# Side-chain edits in a minibinder against a bacterial cyclase

The target was a bacterial cyclase.

Target sequence: MNRTIIVARIQPDAERAVANVFAASDATSLPRDLGVRHRALYSLQDIYLHVIDFDEDPGVAMRKAVKLPGFRQISEELKPFIKPYDEQRWRTPQDAVANQFYRWSATER

Starting minibinder sequence: SNLLMRFLMQLGMVDYKNLPLKEVVKVVRDSVPDSVDDKDVYDVAKDAYEDFKKGPRMKLAEKILDFVEDN

Predicted starting complex, target first:
């Protein structure tokens, strides 16, 4: 399971609208087509965290996604609500994808 | 590459308005072999960048990905 976390800024009072975008998309075949097994959205004030668990490498999934109309639709629908952390963006490549620097799991076996 | 995956994720999921051409060039350069001529890298990046300014941002992503897959 390959976890990706996207970090961005969410516009005021947009949580329901953003949740609705993904609820509609997740009801289609799109998450299966991309190997998405889990999605959760978090906000803290204007900070937006999107957690995605992929069956396969996220790079492979994203190369598929770019060519799918369903993904393009999500991308367009999110535009009013999800903005970059720093609007001045000359610090590119500013990477919205979080860097995992520790992992631990409990196991019963 | 990891830079390409991060670029595609950002472009798809976050509304970036001020994408500099030089950063598009960097992503393309990183995503193809060193043997690919710098002019070809620049030309595709510039072409994709102009599409970003005119239309759907995923069109930019498609052009870059097509070039990467061809090289």
């Amino acid at each position: 399971m390959n976890r990706t976390i996207i970090v961005a800024r969410i516009q005021p009072d947009a949580e329901r609208a953003v949740a609705n975008v993904f609820a509609a998309s997740d009801a289609t075949s799109l998450p299966r087509d991309l190997g998405v097994r889990h999605r959760a959205l978090y906000s803290l004030q204007d900070i937006y965290l999107h957690v995605i668990d992929f069956d396969e490498d996220p790079g492979v999934a994203m190369r598929k996604a770019v060519k799918l109309p369903g993904f393009r639709q999500i991308s367009e629908e999110l535009k009013p609500f999800i903005k970059p952390y720093d609007e001045q963006r000359w610090r590119t490549p500013q990477d919205a994808v979080a860097n995992q620097f520790y992992r631990w799991s409990a196991t019963e076996r | 590459s990891n830079l390409l995956m991060r670029f595609l994720m950002q472009l798809g999921m976050v509304d970036y308005k001020n994408l500099p051409l030089k950063e598009v060039v960097k992503v393309v350069r990183d995503s193809v072999p060193d043997s690919v001529d710098d002019k070809d890298v620049y030309d595709v990046a510039k072409d994709a960048y102009e599409d970003f300014k005119k239309g759907p941002r995923m069109k930019l992503a498609e052009k870059i990905l097509d070039f990467v897959e061809d090289n």

All structures and outcomes described here were computational predictions, and none rested on a measured affinity.

## 1. L65->V

The edit L65->V, in binder helix 4, was predicted to diminish binding severely. The leucine had rested against target residues R63, V66 and K67, and with the shorter, β-branched valine the binder could not be placed reliably. The starting design, which may have depended on that packing, remained the incumbent.

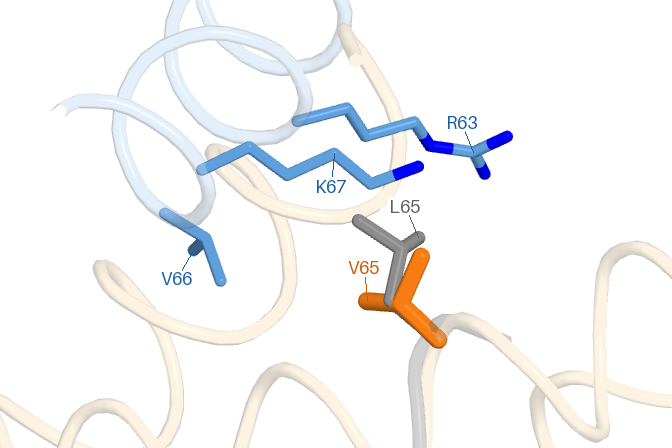
L65->V overlaid on the earlier pose, with the old side chain in gray, the new one in orange, and target R63, V66 and K67 in blue. The close-ups each come from a single predicted structure, whose polar contacts are dashed; the text counts only contacts that most of the models share.

## 2. F7->W, Q10->T and L65->V

Together, F7->W, Q10->T and L65->V improved predicted binding, and this mutant became the incumbent. In helix 1, F7 had lacked a stable target contact, whereas the larger tryptophan reached target P93 and Q94. T10 gave up the glutamine's hydrogen bonds to the target backbone at Q94, D95 and A96, and packed against P93 and A96. V65 only grazed target V66, while binder E69 gained a salt bridge to target R63. Because L65->V alone had been harmful, the gain probably came from helix 1, although those edits were not separated.

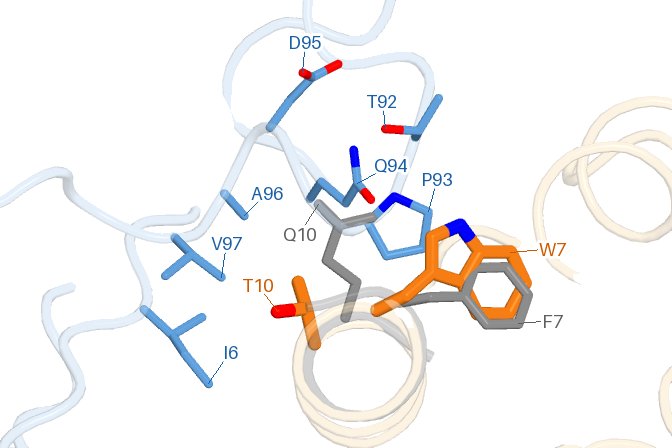
Q10->T and F7->W beside target I6 and the stretch from T92 to V97.

## 3. Y16->R, E62->K and E69->K

Predicted binding was sharply reduced by Y16->R, E62->K and E69->K, and the mutant was dropped. Binder loop residue Y16 had lain against target P84, T92 and P93, while E62 and E69 in helix 4 had formed salt bridges with target R72 and R63. No dependable pose emerged. Lysines facing arginines plausibly caused repulsion, but the loop edit could also have been responsible.

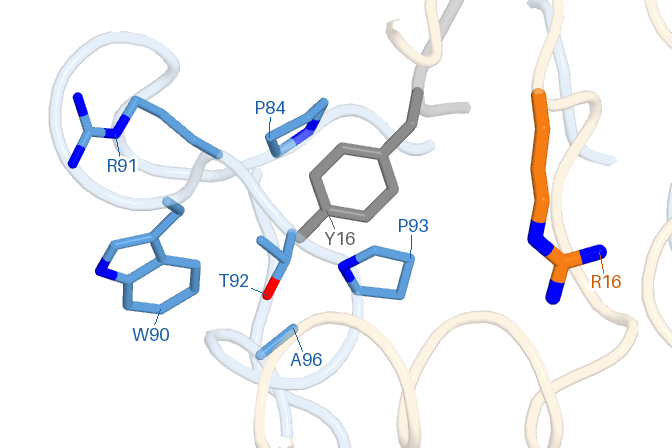
Y16->R overlaid on the earlier pose, near target P84, W90, T92 and P93.

## 4. N2->K

N2->K left predicted binding essentially unchanged, so the incumbent stood. The asparagine, at the start of helix 1, had only brushed target R63, and the lysine found no lasting partner. The position appeared peripheral to the interface.

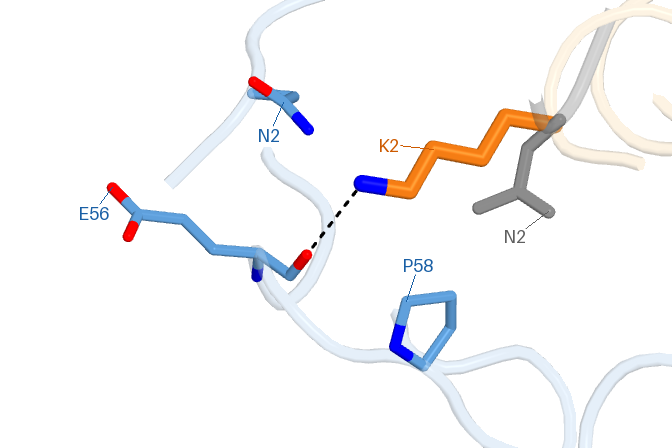
Binder N2->K near target N2, E56 and P58, with the old binder overlaid on the new pose.

## 5. V65->M

V65->M was predicted to diminish binding greatly and was not kept. The valine had made marginal contact with target V66, and the longer methionine yielded no reliable pose. Since shortening this side chain had also been harmful in the starting design, size alone did not explain the result.

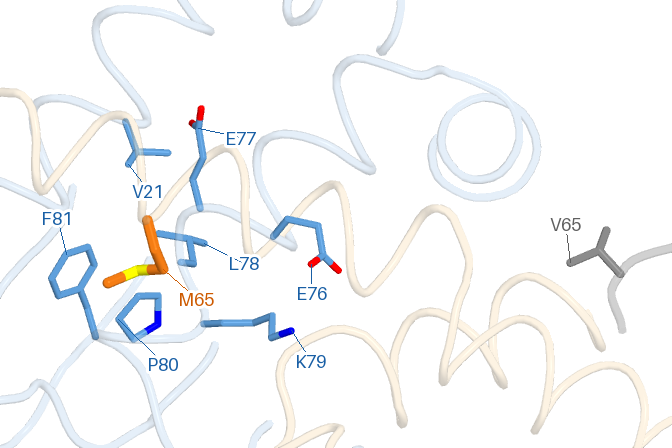
V65->M overlaid on the earlier pose, with target V21 and the stretch from E76 to F81.

## 6. M5->L, Y16->E and P56->H

The mutant carrying M5->L, Y16->E and P56->H showed much reduced predicted binding and was set aside. In the incumbent, M5 lay against target G59, M62 and R63, Y16 against target P84, T92 and P93, and P56 against target E76. The mutant could not be positioned with confidence. A carboxylate beside the target's prolines was one possible cause, but no edit was isolated.

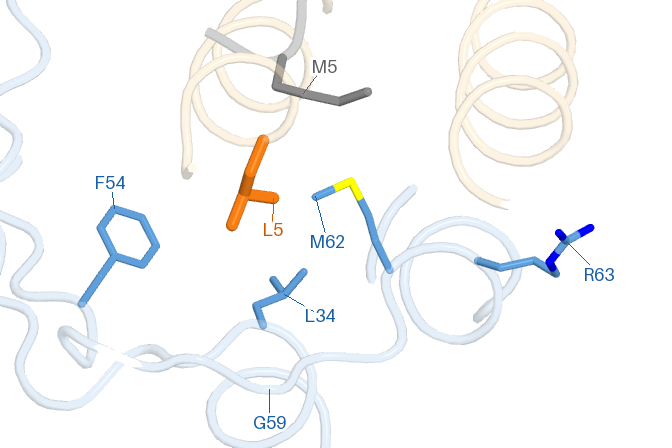
M5->L with target L34, F54, G59, M62 and R63.

## 7. Y16->K

On its own, Y16->K strongly reduced predicted binding, leaving the incumbent in place. Besides packing on target P84, T92 and P93, the tyrosine had hydrogen-bonded to the T92 backbone. With lysine, no credible complex was obtained. This suggested that the proline-lined patch tolerated charge poorly, consistent with the mutants containing R16 and E16.

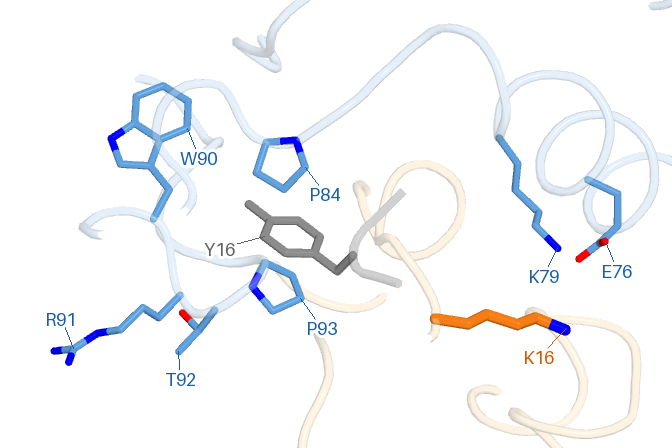
Y16->K overlaid on the earlier pose, near target P84, W90, T92 and P93.

## 8. P56->D

P56->D was predicted to boost binding and was carried forward. The proline, in the loop before helix 4, had touched target E76, whereas the aspartate formed a salt bridge with target R72. Complementary charge was the likeliest explanation, although helix 1 contacts also shifted: binder W7 gained a hydrogen bond to target Q94, and binder M5 exchanged target M62 and R63 for P58.

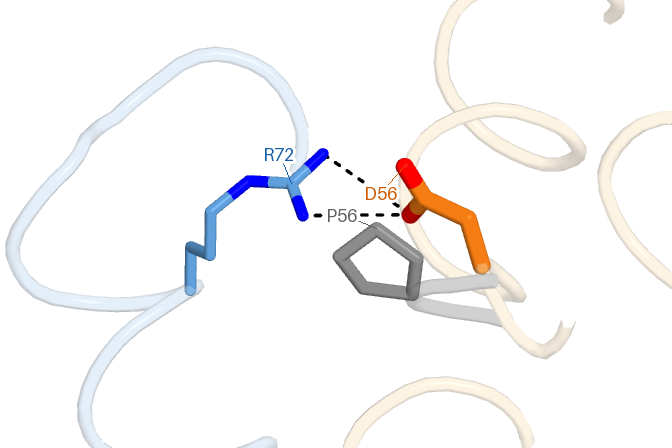
P56->D beside target R72, with the old binder overlaid on the new pose.

## 9. A61->F

A large reduction in predicted binding followed A61->F, so alanine was retained. Both side chains packed from helix 4 onto target V66, and the ring reached no additional partner. Elsewhere, binder N18 lost a hydrogen bond to target E87. The site may have been too tight for phenylalanine, but the contacts did not clearly account for so large an effect.

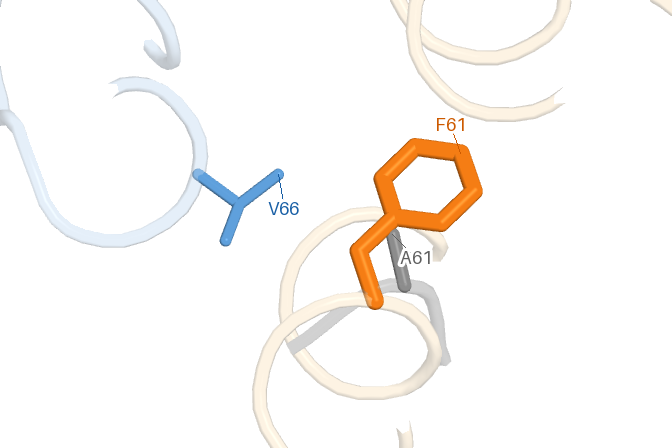
A61->F beside target V66.

## 10. V14->S, D66->W and E69->W

Combining V14->S, D66->W and E69->W was predicted to diminish binding severely, and the incumbent was unchanged. Binder loop residue V14 had nestled among target A8, I82, K83 and P84, of which serine kept only K83 and P84. In helix 4, the salt bridges from D66 and E69 to target K67 disappeared. W69 leaned on target R63, while W66 had no steady partner. Lost nonpolar packing and lost charge pairing could each have contributed.

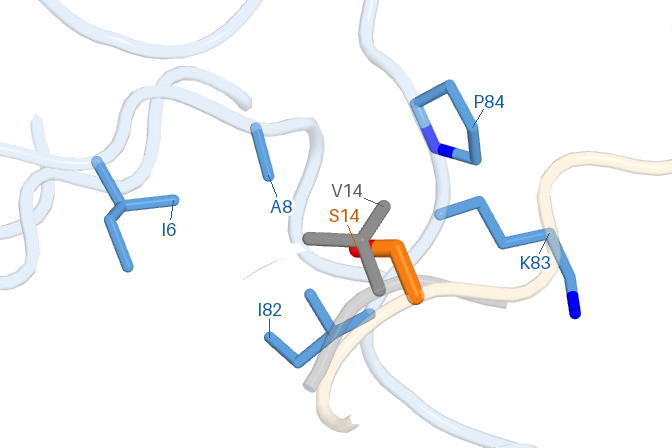
V14->S among target I6, A8, I82, K83 and P84.

## 11. E69->A

Predicted binding was reduced with E69->A, which was not adopted. The glutamate had paired with target K67, whereas alanine merely skimmed target R63. Some helix 1 contacts also rearranged, but this single edit supported a role for negative charge here, as the mutants containing K69 and W69 had hinted.

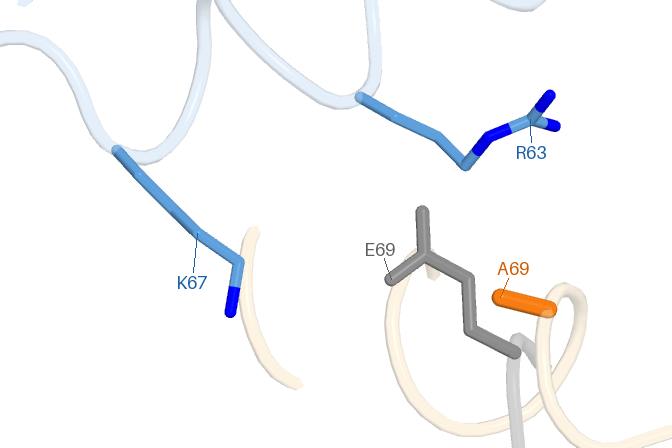
E69->A near target R63 and K67.

## 12. P20->D, E23->Q and G55->Q

The edits P20->D, E23->Q and G55->Q greatly reduced predicted binding and were discarded. Binder P20 and G55 had only grazed target R91 and K79, respectively, and E23 in helix 2 had rested on target T92. Such modest contacts did not explain why the mutant lacked a trustworthy pose. Replacing a loop proline and glycine might have disturbed the binder's own shape.

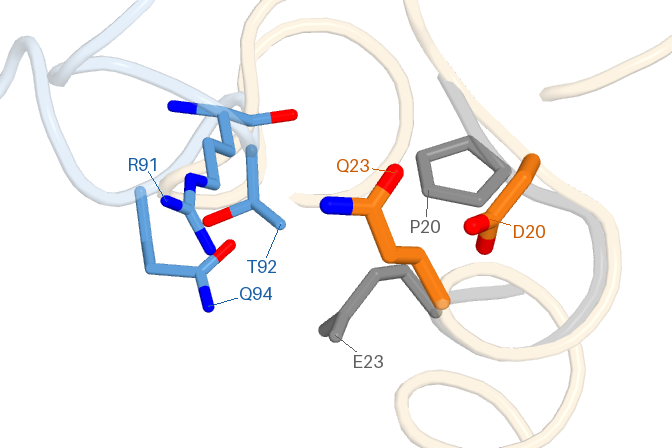
E23->Q and P20->D overlaid on the earlier pose, near target R91, T92 and Q94.

## 13. Y16->V

With Y16->V, predicted binding improved, and the mutant replaced the incumbent. Valine packed against target W90, where tyrosine had covered target P84, T92 and P93. Binder M9, T10 and M13 also gained contacts with target I6, W90 and I52, respectively. A compact nonpolar residue may have let helix 1 settle more closely, without the charge that lysine, arginine or glutamate had introduced.

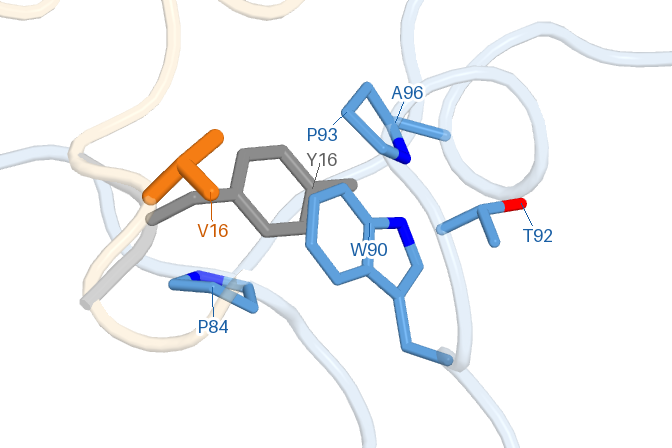
Y16->V with target P84, W90, T92, P93 and A96.

## 14. D15->S, R57->K and M58->V

D15->S, R57->K and M58->V were jointly predicted to diminish binding sharply, and none was retained. S15 preserved the backbone hydrogen bond to target I82 but lost the salt bridge to target K83. In helix 4, K57 did not reproduce the arginine's hydrogen bonds to target S75. V58 touched target F71 and R72, while methionine had spanned V66, F71 and S75. Any of these losses could have mattered.

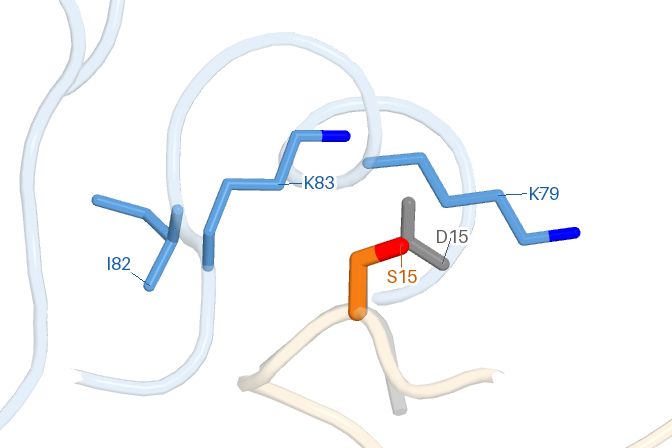
D15->S beside target K79, I82 and K83.

## 15. M5->H

The M5->H mutant had reduced predicted binding, so methionine stayed. Histidine met the same target residues, P58 and G59, but binder R6 lost its hydrogen bond to the target V97 backbone, and binder M9 lost contact with target I6. The stiffer, more polar ring may have altered how helix 1 sat.

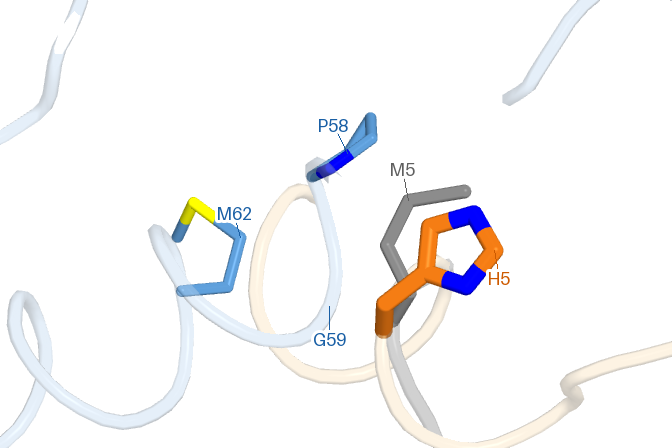
M5->H near target P58, G59 and M62.

## 16. L11->Q

Predicted binding was about the same after L11->Q, and the incumbent was kept. Leucine had lightly touched target S75 and P93, and glutamine brushed only S75. Binder R6 gained a salt bridge to target D95 as helix 1 lost contacts with target Q94, changes that may have offset each other.

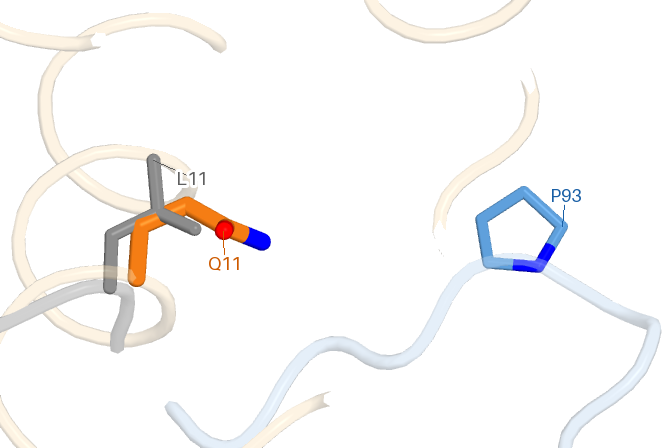
L11->Q beside target P93.

## 17. M9->Y, T10->V and R57->K

Introducing M9->Y, T10->V and R57->K reduced predicted binding, and the mutant was not taken forward. Like methionine, Y9 packed on target I6, F54 and M62; it lost T4 but added I52, F71 and a hydrogen bond to R39. V10 lacked the threonine's hydrogen bond to the target P93 backbone, and K57 again lost those to target S75. These losses may have outweighed the added packing, though the edits were not tested separately.

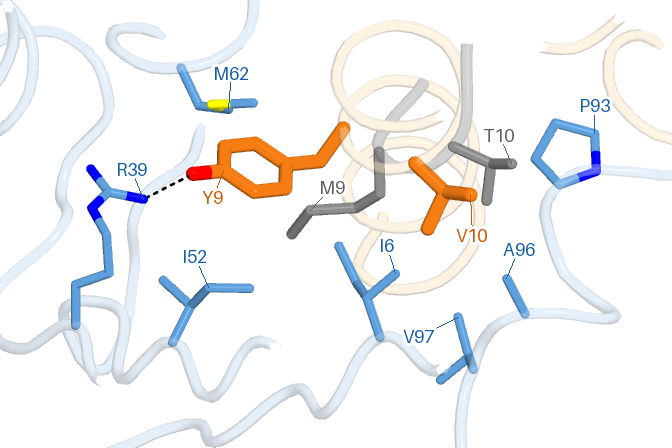
M9->Y and T10->V with target I6, R39, I52, M62 and P93.

## 18. V14->Y

V14->Y was predicted to diminish binding, and valine remained. Tyrosine kept the contacts with target A8, I82, K83 and P84 and added A96, but binder W7 parted from target Q94, and binder M13 from target I52. The bulky ring seemed to fit at its neighbours' expense.

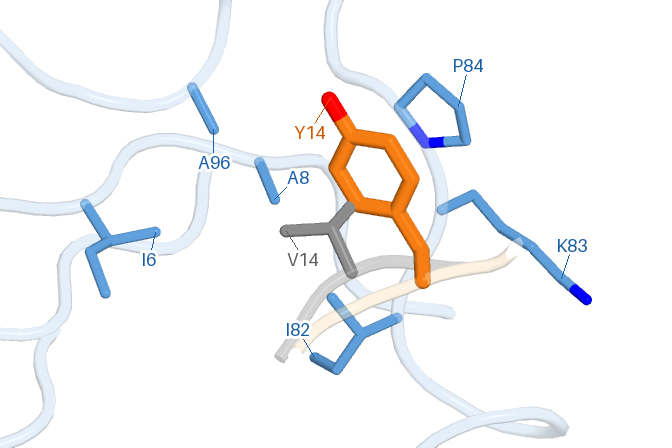
V14->Y among target A8, I82, K83, P84 and A96.

## 19. I64->L

I64->L made no appreciable difference to predicted binding and was not adopted. Neither isomer held a stable contact with the target from this helix 4 position, consistent with a conservative change outside the interface.

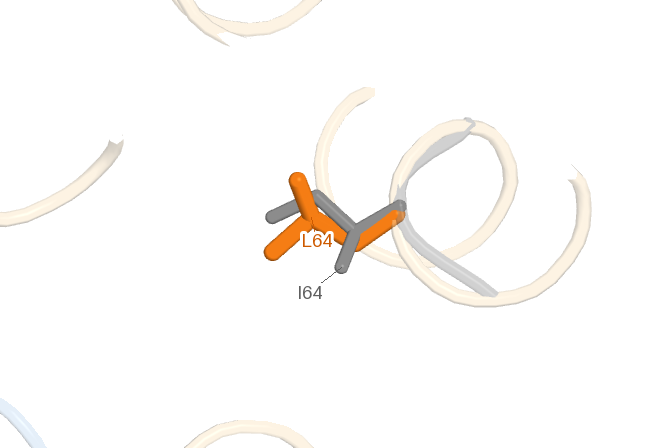
I64->L, with no target residue close enough to be drawn.

## The final design and the target's preferences

The best design overall was mutant 13, which carried F7->W, Q10->T, Y16->V, P56->D and L65->V. Its predicted binding was greatly improved over the start, and its interface was modelled with confidence.

Final sequence: SNLLMRWLMTLGMVDVKNLPLKEVVKVVRDSVPDSVDDKDVYDVAKDAYEDFKKGDRMKLAEKIVDFVEDN

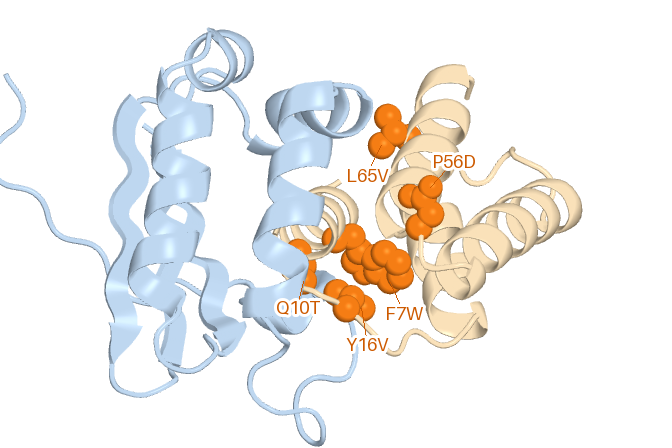
The final complex, with the target in pale blue, the binder in pale orange and the side chains that differ from the start as orange spheres.

The predictions favored a nonpolar core supplied by binder helix 1 and the following loop. Binder M5, L8, M9 and M13 covered a target surface including I6, I52, F54, G59, M62 and F71. Binder W7 and T10, favored as a pair, brought an aromatic ring and a small hydrogen-bonding side chain to the region around target P93. Compact valines suited binder positions 14 and 16, facing target I82 and W90, while in helix 4 a long M58 and a small A61 lay against target V66.

Around this core, the predictions favored acidic binder residues opposite basic target ones: D56 with R72, D66 and E69 with K67, and D15 with K83. Single edits supported D56 and E69, whereas the evidence for D15, D66, M58 and the hydrogen-bonding R57 came from combined edits. Binder positions 2, 11 and 64 tolerated the substitutions tried, and the effect of position 65 appeared to depend on its background. The predictions argued against charge at binder position 16, aromatic bulk at 14 or 61, histidine at 5, methionine at 65, and removal of the acidic side chains facing the target's lysines and arginines.